The target is a DUF448 domain-containing protein from the Terrabacteria group.

Target sequence: MDEQKIIRKCTACSKELSRDKLIKITVNNQKEVEIMPDSKFFGRSAYICKDIDCIEKAFKKGRIFKILKIKQDETLKEKIRAVLEN

Starting antibody Fv, each chain numbered sequentially: VH: EVQLVESGGGVVQPGRSLRLSCAASGFTDDNYDMHWVRQAPGKGPEWVAVINEDGDGTHSADSVKGRFTISRDNSFNTLYLQMNSLGPEDTAVYYCAREEPLYNSDSPTFALAFWGQGTLVTVSS VL: QSVLTQPPSVSGAPGQRVTISCTGSSSNMGEGNYVHWYQQLPGRAPKLLIFDNNKRPSGVPDRFSGSKSGTSASLAITGLQTEDEAYYYCQSHEKGVPALVFGGGTKVTVL

The two are predicted to dock like this:
């Protein structure tokens, strides 16, 4: 086992997984949002499995926006889905 | 019960180095930012440095930039502060502190909900 | 020195109300900034007292309250008690960077 394992909890399914299997979304202290942020982007974070079902579940009834304490943003889901294409 | 316990403080001469540790126990996860905050005798707290939850991002106060390095181990049970080129102005009690979201927090940054009891660093010639 | 400005001391008799001010700039105490308050008893580490300007953690009595307006915040202690004799610190953040800023502290003396 050659890699460090940092364990995080998916906000949609509550499974605990290695961080590298999750999409990280961070909101900084100016309410700016980054998906898979670089290390200098600090703030409130949520993690979602790299899985379309978890992404859909995270957006059900605005769940992700409540967790991150941000207003609705219809573009966010599509930006998160784009992570799955790589 | 959660605890943060600092260690590694002591008396050192100017120009020397010291490494502080902070052992975290009782937390159910390690996905929050950790900080070092120092307090000189008779003064208010001064923020020193932060490391993000993943351990790969750091930021330090200008007063210590280039001299102090914050880090955490792979398990994220231990926070470190490497202090180089110490001077008398670095004399303080050093606390580790952890951000925690509180039930009804609206803040985009969390309050420092957990503090250790501190470790004293004295730089004297 | 401290980035946020607090009076060095305030005092009151038991049962009275005291207030502690905390003043900063638009970049650390303006719109969108949140202020937290800490109580530090002698020989102890600071303890979170008020978060997000005006909210109390579980276990903090309702005689402690906070407010924020413009670039200034205030902590009020009503019904002052002898165990309230402590140092009180405000804390905020600098916008755009993950840096925290603190006040220099206010000693509350119970007469």
């Amino acid at each position: 086992m050659d890699e460090q394992k940092i364990i995080r909890k998916c906000t949609a399914c509550s499974k605990e997984l290695s961080r590298d299997k999750l999409i990280k979304i961070t909101v900084n202290n100016q309410k700016e949002v980054e998906i898979m942020p670089d290390s200098k982007f600090f703030g409130r974070s949520a993690y979602i499995c790299k899985d379309i079902d978890c992404i859909e579940k995270a957006f059900k009834k605005g769940r992700i926006f409540k967790i991150l304490k941000i207003k609705q943003d219809e573009t966010l889901k599509e930006k998160i889905r784009a992570v799955l294409e790589n | 019960e959660v605890q943060l316990v600092e260690s590694g403080g002591g008396v050192v001469q100017p120009g020397r180095s010291l490494r502080l540790s902070c052992a975290a126990s009782g937390f159910t996860d390690d996905n929050y930012d950790m900080h070092w905050v120092r307090q000189a005798p008779g003064k208010g707290p001064e923020w020193v440095a932060v490391i993000n939850e993943d351990g790969d991002g750091t930021h330090s106060a200008d007063s210590v930039k280039g001299r102090f390095t914050i880090s955490r181990d792979n398990s994220f049970n231990t926070l470190y502060l490497q202090m180089n080129s110490l001077g008398p102005e670095d004399t303080a009690v050093y606390y580790c502190a952890r951000e925690e979201p509180l039930y009804n927090s609206d803040s985009p940054t969390f309050a420092l909900a957990f503090w250790g009891q501190g470790t004293l660093v004295t730089v004297s010639s | 020195q401290s980035v946020l400005t607090q009076p060095p001391s305030v005092s009151g008799a038991p049962g009275q109300r005291v207030t502690i001010s905390c003043t900063g700039s638009s970049s650390n105490m303006g719109e969108g900034n949140y202020v937290h308050w800490y109580q530090q008893l002698p020989g102890r580490a600071p303890k979170l007292l008020i978060f997000d300007n005006n909210k109390r953690p579980s276990g903090v009595p309702d005689r402690f309250s906070g407010s924020k307006s413009g670039t200034s915040a205030s902590l009020a202690i009503t019904g002052l008690q002898t165990e309230d004799e402590a140092y009180y610190y405000c804390q905020s953040h600098e916008k755009g960077v993950p840096a925290l800023v603190f006040g220099g502290g206010t000693k509350v003396t119970v007469l």

All structures and binding outcomes here are computed rather than measured.

Round 1 swaps heavy-chain Ser107 to Phe, light-chain Gly32 to Leu and light-chain Val97 to Ser. Ser107 and Val97 make backbone hydrogen bonds to target Arg44 and Asn29 respectively, while Gly32 has no stable contact. We'd expect stronger binding than the starting design's, so this becomes the incumbent, the base for further swaps. Phe107 lies against target Asn29 and Lys31, Leu32 meets Gln30 and Lys31, and Ser97 keeps the backbone bond. The added packing probably outweighs the backbone bonds lost nearby.

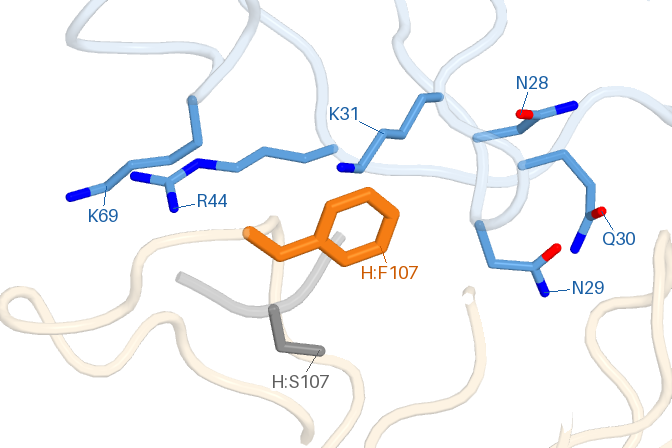
Heavy-chain Ser107 to Phe near target Asn29 and Lys31, with the old side chain gray, the new one orange and target residues blue. Only one of the repeated predictions is pictured each time, with dashes for its possible hydrogen bonds; the description keeps to bonds found in a majority of the models.

Round 2 tries heavy-chain Asp33 to Phe and Pro108 to Leu, with light-chain Ser97 to Asn. Asp33 grazes target Phe42 and Gly43, Pro108 rests on Val27, Arg44 and Lys69, and Ser97 bonds to Asn29. With these swaps, recognition is predicted to deteriorate. Phe33 gains packing and Asn97 keeps the bond, but Leu108 reaches only target Gly43. Losing proline's fit and rigidity may be the cost.

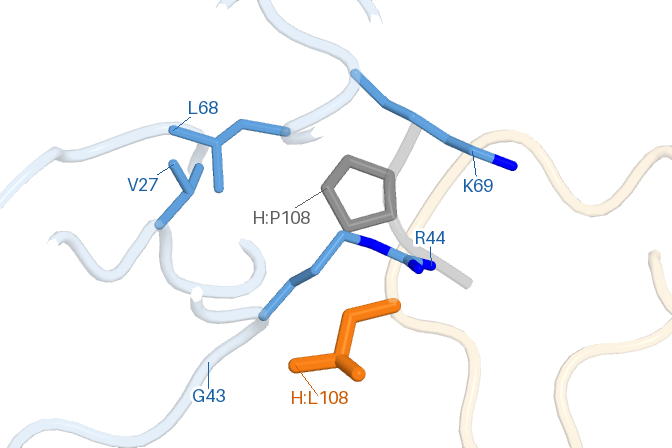
Heavy-chain Pro108 to Leu near target Val27, Gly43 and Arg44.

Round 3 combines heavy-chain Asn31 to Asp, Pro101 to Tyr and Phe107 to Ser with light-chain His93 to Asn. On the target, Asn31 contacts Arg8, Pro101 brushes Arg44, and Phe107 and His93 share Asn29. The target should be bound worse than by the incumbent. Tyr101 hydrogen-bonds to the target backbone from Ile67 to Lys69, but packing on Lys31 and a salt bridge to Arg8 disappear, which may matter more.

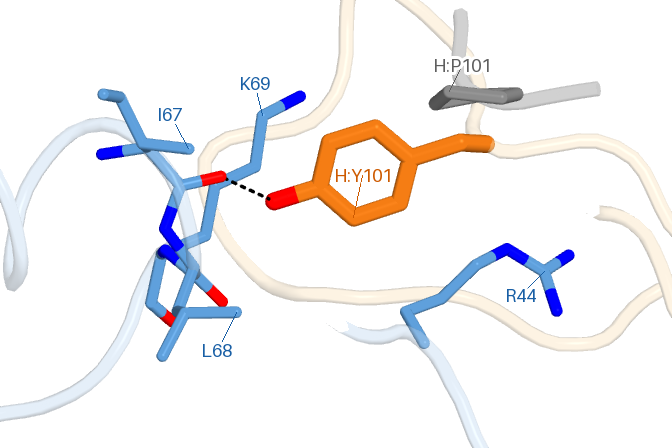
Heavy-chain Pro101 to Tyr near target Arg44, Ile67, Leu68 and Lys69.

Round 4 makes heavy-chain Ile51 to Ala, Pro101 to Phe and Phe110 to Tyr, plus light-chain Ser97 to Asp. Ile51 and Pro101 skim target Phe42 and Arg44 respectively, Phe110 covers Asn28, Asn29 and Gly43, and Ser97 bonds to Asn29. Modelled engagement fades sharply. Phe101 settles on target Arg44, but Tyr110 retains only Asn29. Its hydroxyl may fit poorly, though no swap is isolated.

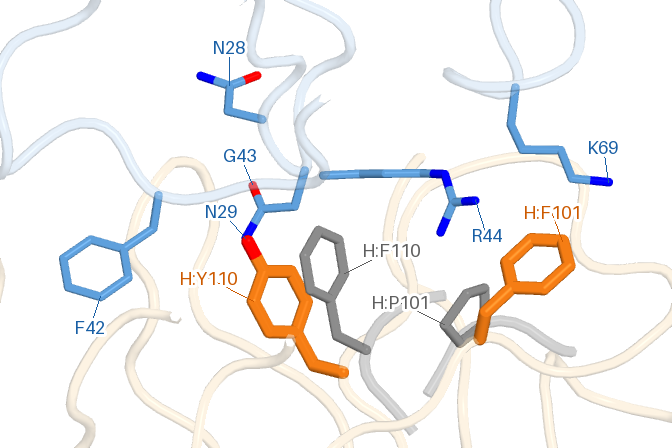
Heavy-chain Phe110 to Tyr and Pro101 to Phe near target Asn29 and Arg44.

Round 5 swaps heavy-chain Glu53 to Ser, Asp56 to Ser and Tyr103 to Arg. Glu53 hydrogen-bonds to target Arg8, Ser45 and Tyr47, Asp56 holds Arg19 and Ser39, and Tyr103 has no regular partner. We'd expect far weaker binding than the incumbent's. The variant cannot be placed reliably, so its contacts are unknown. Removing two acids and adding a base plausibly suits this positive surface badly.

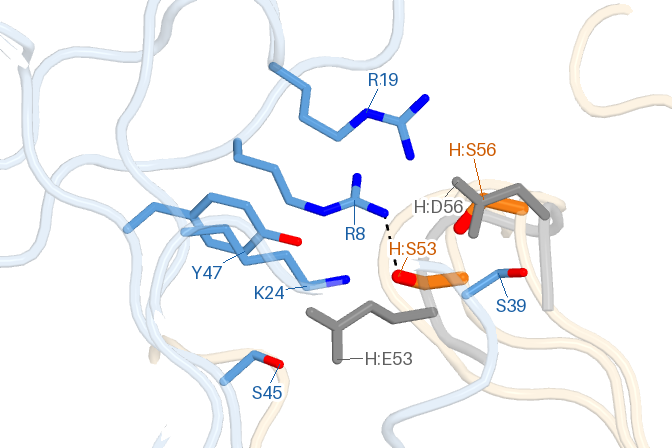
Heavy-chain Glu53 to Ser and Asp56 to Ser near target Arg19, Ser39 and Tyr47.

Round 6 tries heavy-chain Asp33 to His and Glu100 to Asp, with light-chain Leu100 to Ala. Only Asp33 touches the target, lightly, at Phe42 and Gly43. Recognition is predicted to improve, and all three swaps carry forward. His33 packs against both residues, and heavy-chain His59 gains a hold on target Lys40. A ring probably suits Phe42 better than a carboxylate does, though the other swaps could help indirectly.

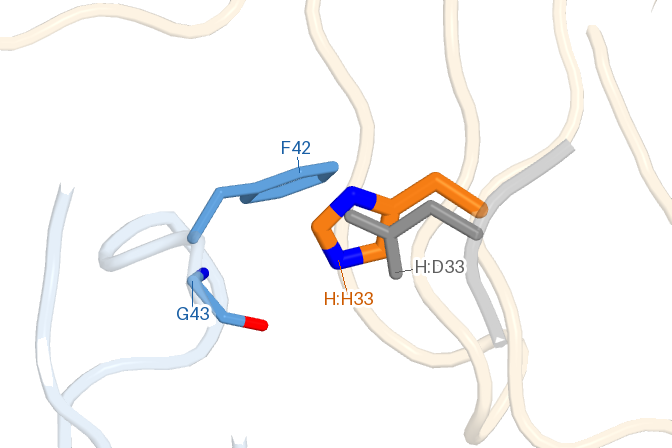
Heavy-chain Asp33 to His near target Phe42 and Gly43.

Round 7 makes heavy-chain His59 to Trp, Pro101 to Tyr and Leu102 to Gly. His59 lies on target Lys40 and Phe42, bonding to the Lys40 backbone, while the others lack stable contacts. The prediction has the target bound about as well as by the incumbent, which stays. Trp59 reproduces histidine's contacts. Tyr101 reaches target Arg44 and Lys69, perhaps offset by heavy-chain Ser105 losing its Arg44 bond.

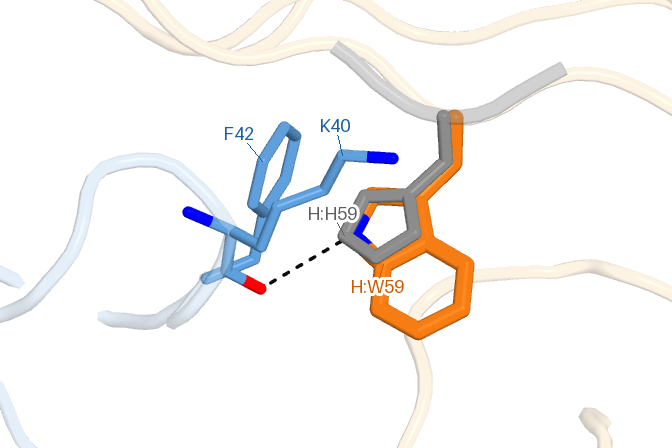
Heavy-chain His59 to Trp near target Lys40 and Phe42.

Round 8 combines heavy-chain His33 to Asp, Asn104 to Asp and Phe110 to Glu with light-chain Ala100 to Leu. His33 and Phe110 both contact target Phe42, Asn104 hydrogen-bonds to Lys69, and Ala100 has no partner. Predicted engagement falls steeply. Asp104 forms a salt bridge with target Lys69 and Glu110 bonds to Asn29, but much of the packing around Phe42 goes. Acids are probably poor replacements for rings beside this hydrophobic residue.

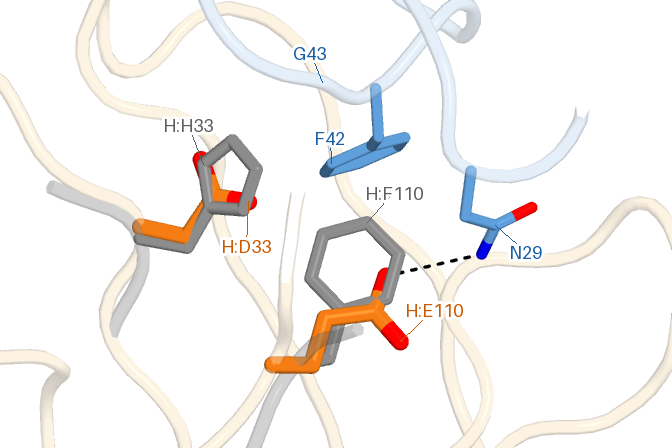
Heavy-chain Phe110 to Glu and His33 to Asp near target Asn29 and Phe42.

Round 9 swaps heavy-chain Ser105 to Ala, with light-chain His93 to Lys and Ser97 to Gly. Ser105 makes a backbone bond to target Arg44, His93 grazes Asn29, and Ser97 bonds to it. We'd expect much weaker binding. Ala105 keeps its bond, but Gly97 releases target Asn29 and two heavy-chain bonds to Ser39 vanish. Glycine may loosen the light-chain loop, although the Ser39 losses have no obvious explanation.

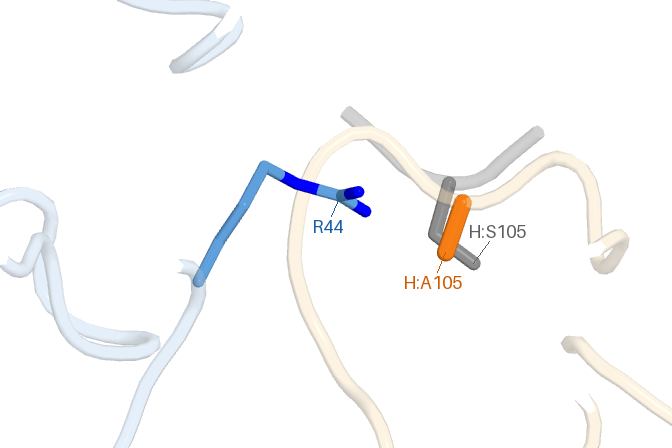
Heavy-chain Ser105 to Ala near target Arg44.

Round 10 tries heavy-chain Gly57 to Met and Thr58 to Val, plus light-chain Leu32 to Gln. Gly57 skims target Ser39 and Phe42, Thr58 has a backbone bond to Lys40, and Leu32 contacts Gln30. Recognition is predicted to deteriorate greatly. Met57 presses on target Ser39, Lys40 and Phe42, but the antibody shifts and loses hydrogen bonds there, suggesting too little room for a side chain.

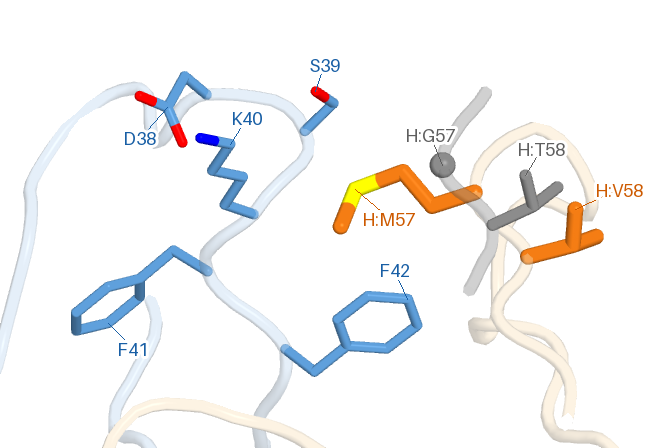
Heavy-chain Gly57 to Met and Thr58 to Val near target Ser39, Lys40 and Phe42.

Round 11 makes heavy-chain Glu53 to Asp, Asp56 to Asn and Thr58 to Asn. Glu53 engages target Arg8, Lys24, Ser45 and Tyr47, while Asp56 and Thr58 make backbone bonds to Ser39 and Lys40. The target is expected to be bound far worse. Asp53 loses only Tyr47, but neither asparagine keeps its backbone bond. A looser grip on that target loop, with one less negative charge, is a plausible cause.

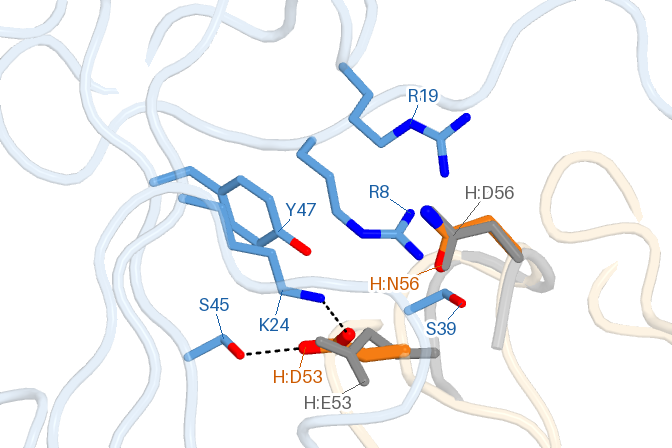
Heavy-chain Glu53 to Asp and Asp56 to Asn near target Lys24, Ser39 and Tyr47.

Round 12 swaps heavy-chain Ile51 to Leu, Asp54 to Gln and Phe107 to Ile. Ile51 brushes target Phe42, Asp54 forms salt bridges with Arg8, Arg19 and Lys24, and Phe107 covers Asn29 and Lys31. Engagement fades in the model. Gln54 still touches the basic cluster but cannot pair with its charges, a likely penalty. Ile107 also keeps only target Lys31.

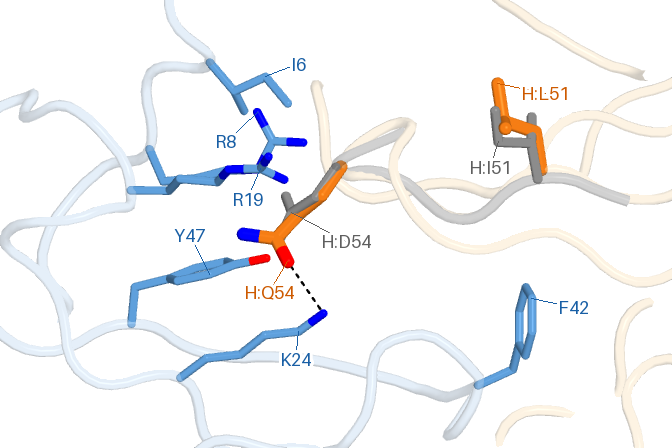
Heavy-chain Asp54 to Gln and Ile51 to Leu near target Arg8, Arg19, Lys24 and Phe42.

Round 13 combines heavy-chain Asn52 to Leu and Gly57 to Arg with light-chain Leu32 to Lys. Asn52 bonds to the target's Ser39 backbone and rests on Phe42, Gly57 skims both, and Leu32 meets Gln30. We'd expect far weaker binding. No dependable arrangement emerges, but a lost hydrogen bond, crowding and charge repulsion are all candidates.

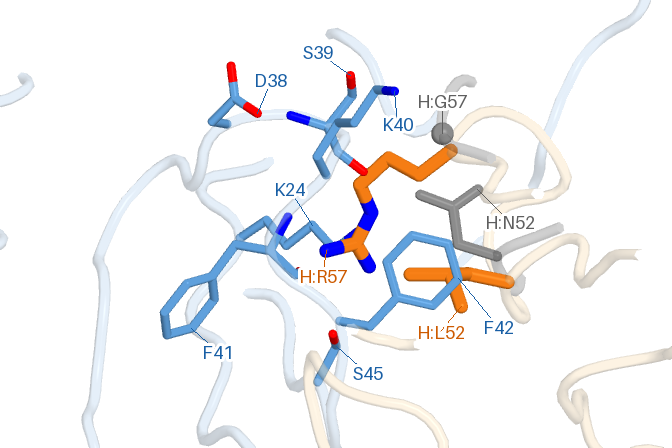
Heavy-chain Asn52 to Leu and Gly57 to Arg, overlaid on the incumbent's pose near target Ser39 and Phe42.

Round 14 tries heavy-chain Asp56 to His and Gly57 to Asn, plus light-chain Glu94 to Ser. Asp56 bonds to target Ser39, Gly57 sits alongside, and Glu94 grazes Asn29. Predicted recognition deteriorates severely. The antibody moves, putting His56 on target Ile6 and Asn57 on Phe42, and bonds to Ser39 and Lys24 break. This heavy-chain turn again appears intolerant of bulk.

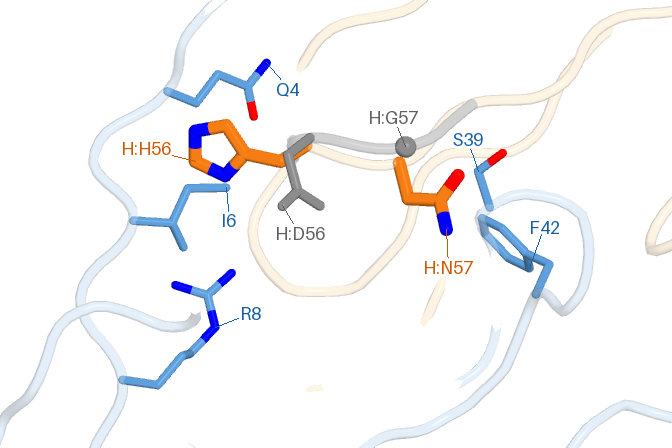
Heavy-chain Asp56 to His and Gly57 to Asn near target Ile6, Ser39 and Phe42, with the incumbent overlaid on the variant's pose.

Round 15 makes heavy-chain Ile51 to Leu, Glu53 to Thr and Asn104 to Asp. Ile51 brushes target Phe42, Glu53 engages Arg8, Lys24, Ser45 and Tyr47, and Asn104 bonds to Lys69. The target is predicted to be bound about equally well, so the incumbent stays. Thr53 keeps just the backbone bond to target Arg8, while Asp104 gains a salt bridge to Lys69. Either these offset each other or Glu53 matters less than its contacts suggest.

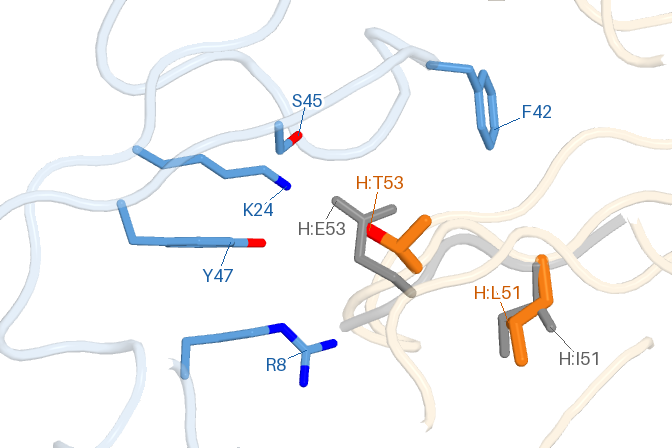
Heavy-chain Glu53 to Thr and Ile51 to Leu near target Arg8, Lys24 and Phe42.

Round 16 swaps heavy-chain His59 to Trp, Tyr103 to Leu and Asn104 to Asp, with light-chain Ser97 to Thr. His59 contacts target Lys40 and Phe42, Asn104 bonds to Lys69 and Ser97 to Asn29, and Tyr103 has no partner. Modelled engagement intensifies, making this the incumbent. Trp59 and Thr97 preserve the old contacts, and Asp104 pairs with target Lys69. That salt bridge may help when nothing else is lost, but it cannot be credited alone.

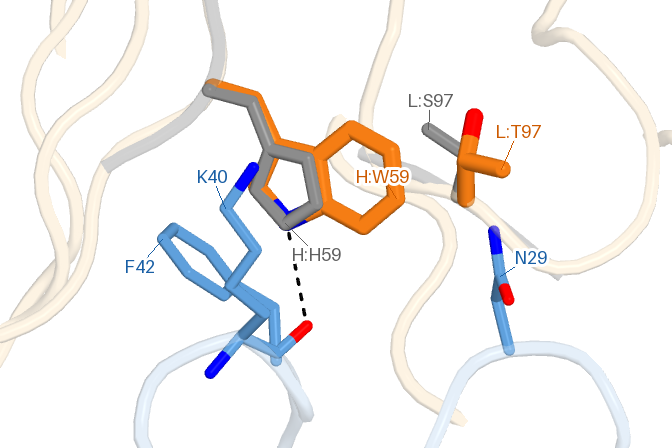
Heavy-chain His59 to Trp and light-chain Ser97 to Thr near target Asn29, Lys40 and Phe42.

Round 17 tries heavy-chain Val50 to Thr, Glu53 to Ala and Ser105 to Ile. Val50 rests on target Phe42, Glu53 has its usual partners around Lys24, and Ser105 makes backbone bonds to Arg44 and Lys69. We'd expect weaker binding than the incumbent's. Thr50 leaves target Phe42, Ala53 retains only Arg8, and Ile105 merely brushes Lys69. Bonds to Ser39 and Lys40 also go, so the cost is probably cumulative.

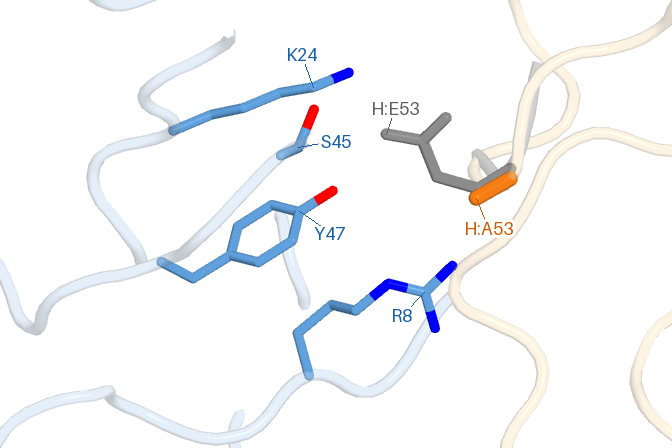
Heavy-chain Glu53 to Ala near target Arg8, Lys24, Ser45 and Tyr47.

The best design carries the swaps from rounds 1, 6 and 16. It has a confidently modelled interface and is predicted to bind far better than the start.

Final sequence: VH: EVQLVESGGGVVQPGRSLRLSCAASGFTDDNYHMHWVRQAPGKGPEWVAVINEDGDGTWSADSVKGRFTISRDNSFNTLYLQMNSLGPEDTAVYYCAREDPLLDSDFPTFALAFWGQGTLVTVSS VL: QSVLTQPPSVSGAPGQRVTISCTGSSSNMGELNYVHWYQQLPGRAPKLLIFDNNKRPSGVPDRFSGSKSGTSASLAITGLQTEDEAYYYCQSHEKGTPAAVFGGGTKVTVL

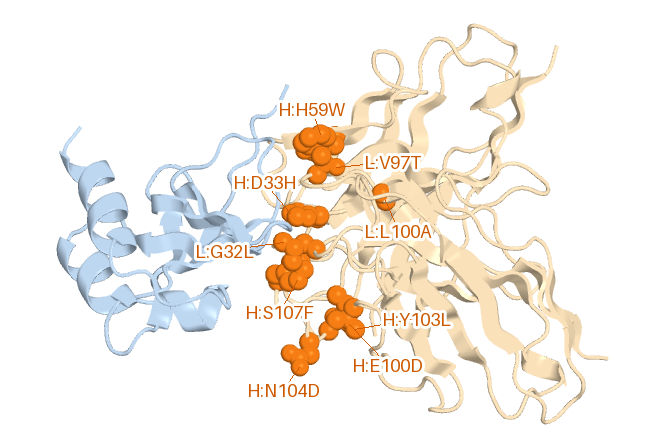
The final complex, with the target pale blue, the binder pale orange and side chains that differ from the start as orange spheres.

The predictions favor acids facing this target's basic residues: heavy-chain Asp54 at Arg8, Arg19 and Lys24, Asp56 at Arg19, and Asp104 at Lys69. Heavy-chain Glu53 looks more negotiable. Around target Phe42, they favor close packing from heavy-chain His33, Val50, Phe110 and a Trp or His at 59. The target stretch from Asn29 to Lys31 suits bulky hydrophobic side chains at heavy-chain 107 and light-chain 32, plus a backbone bond from light-chain 97.

They also favor keeping heavy-chain Asn52, Asp56, Gly57 and Thr58 against the target's Ser39 loop, and heavy-chain Pro108 against Arg44. Since the swaps always come in groups, each rule is an inference, but the things to avoid appear to be bulk at heavy-chain 57, acids in place of the rings around target Phe42, and extra positive charge on the binder.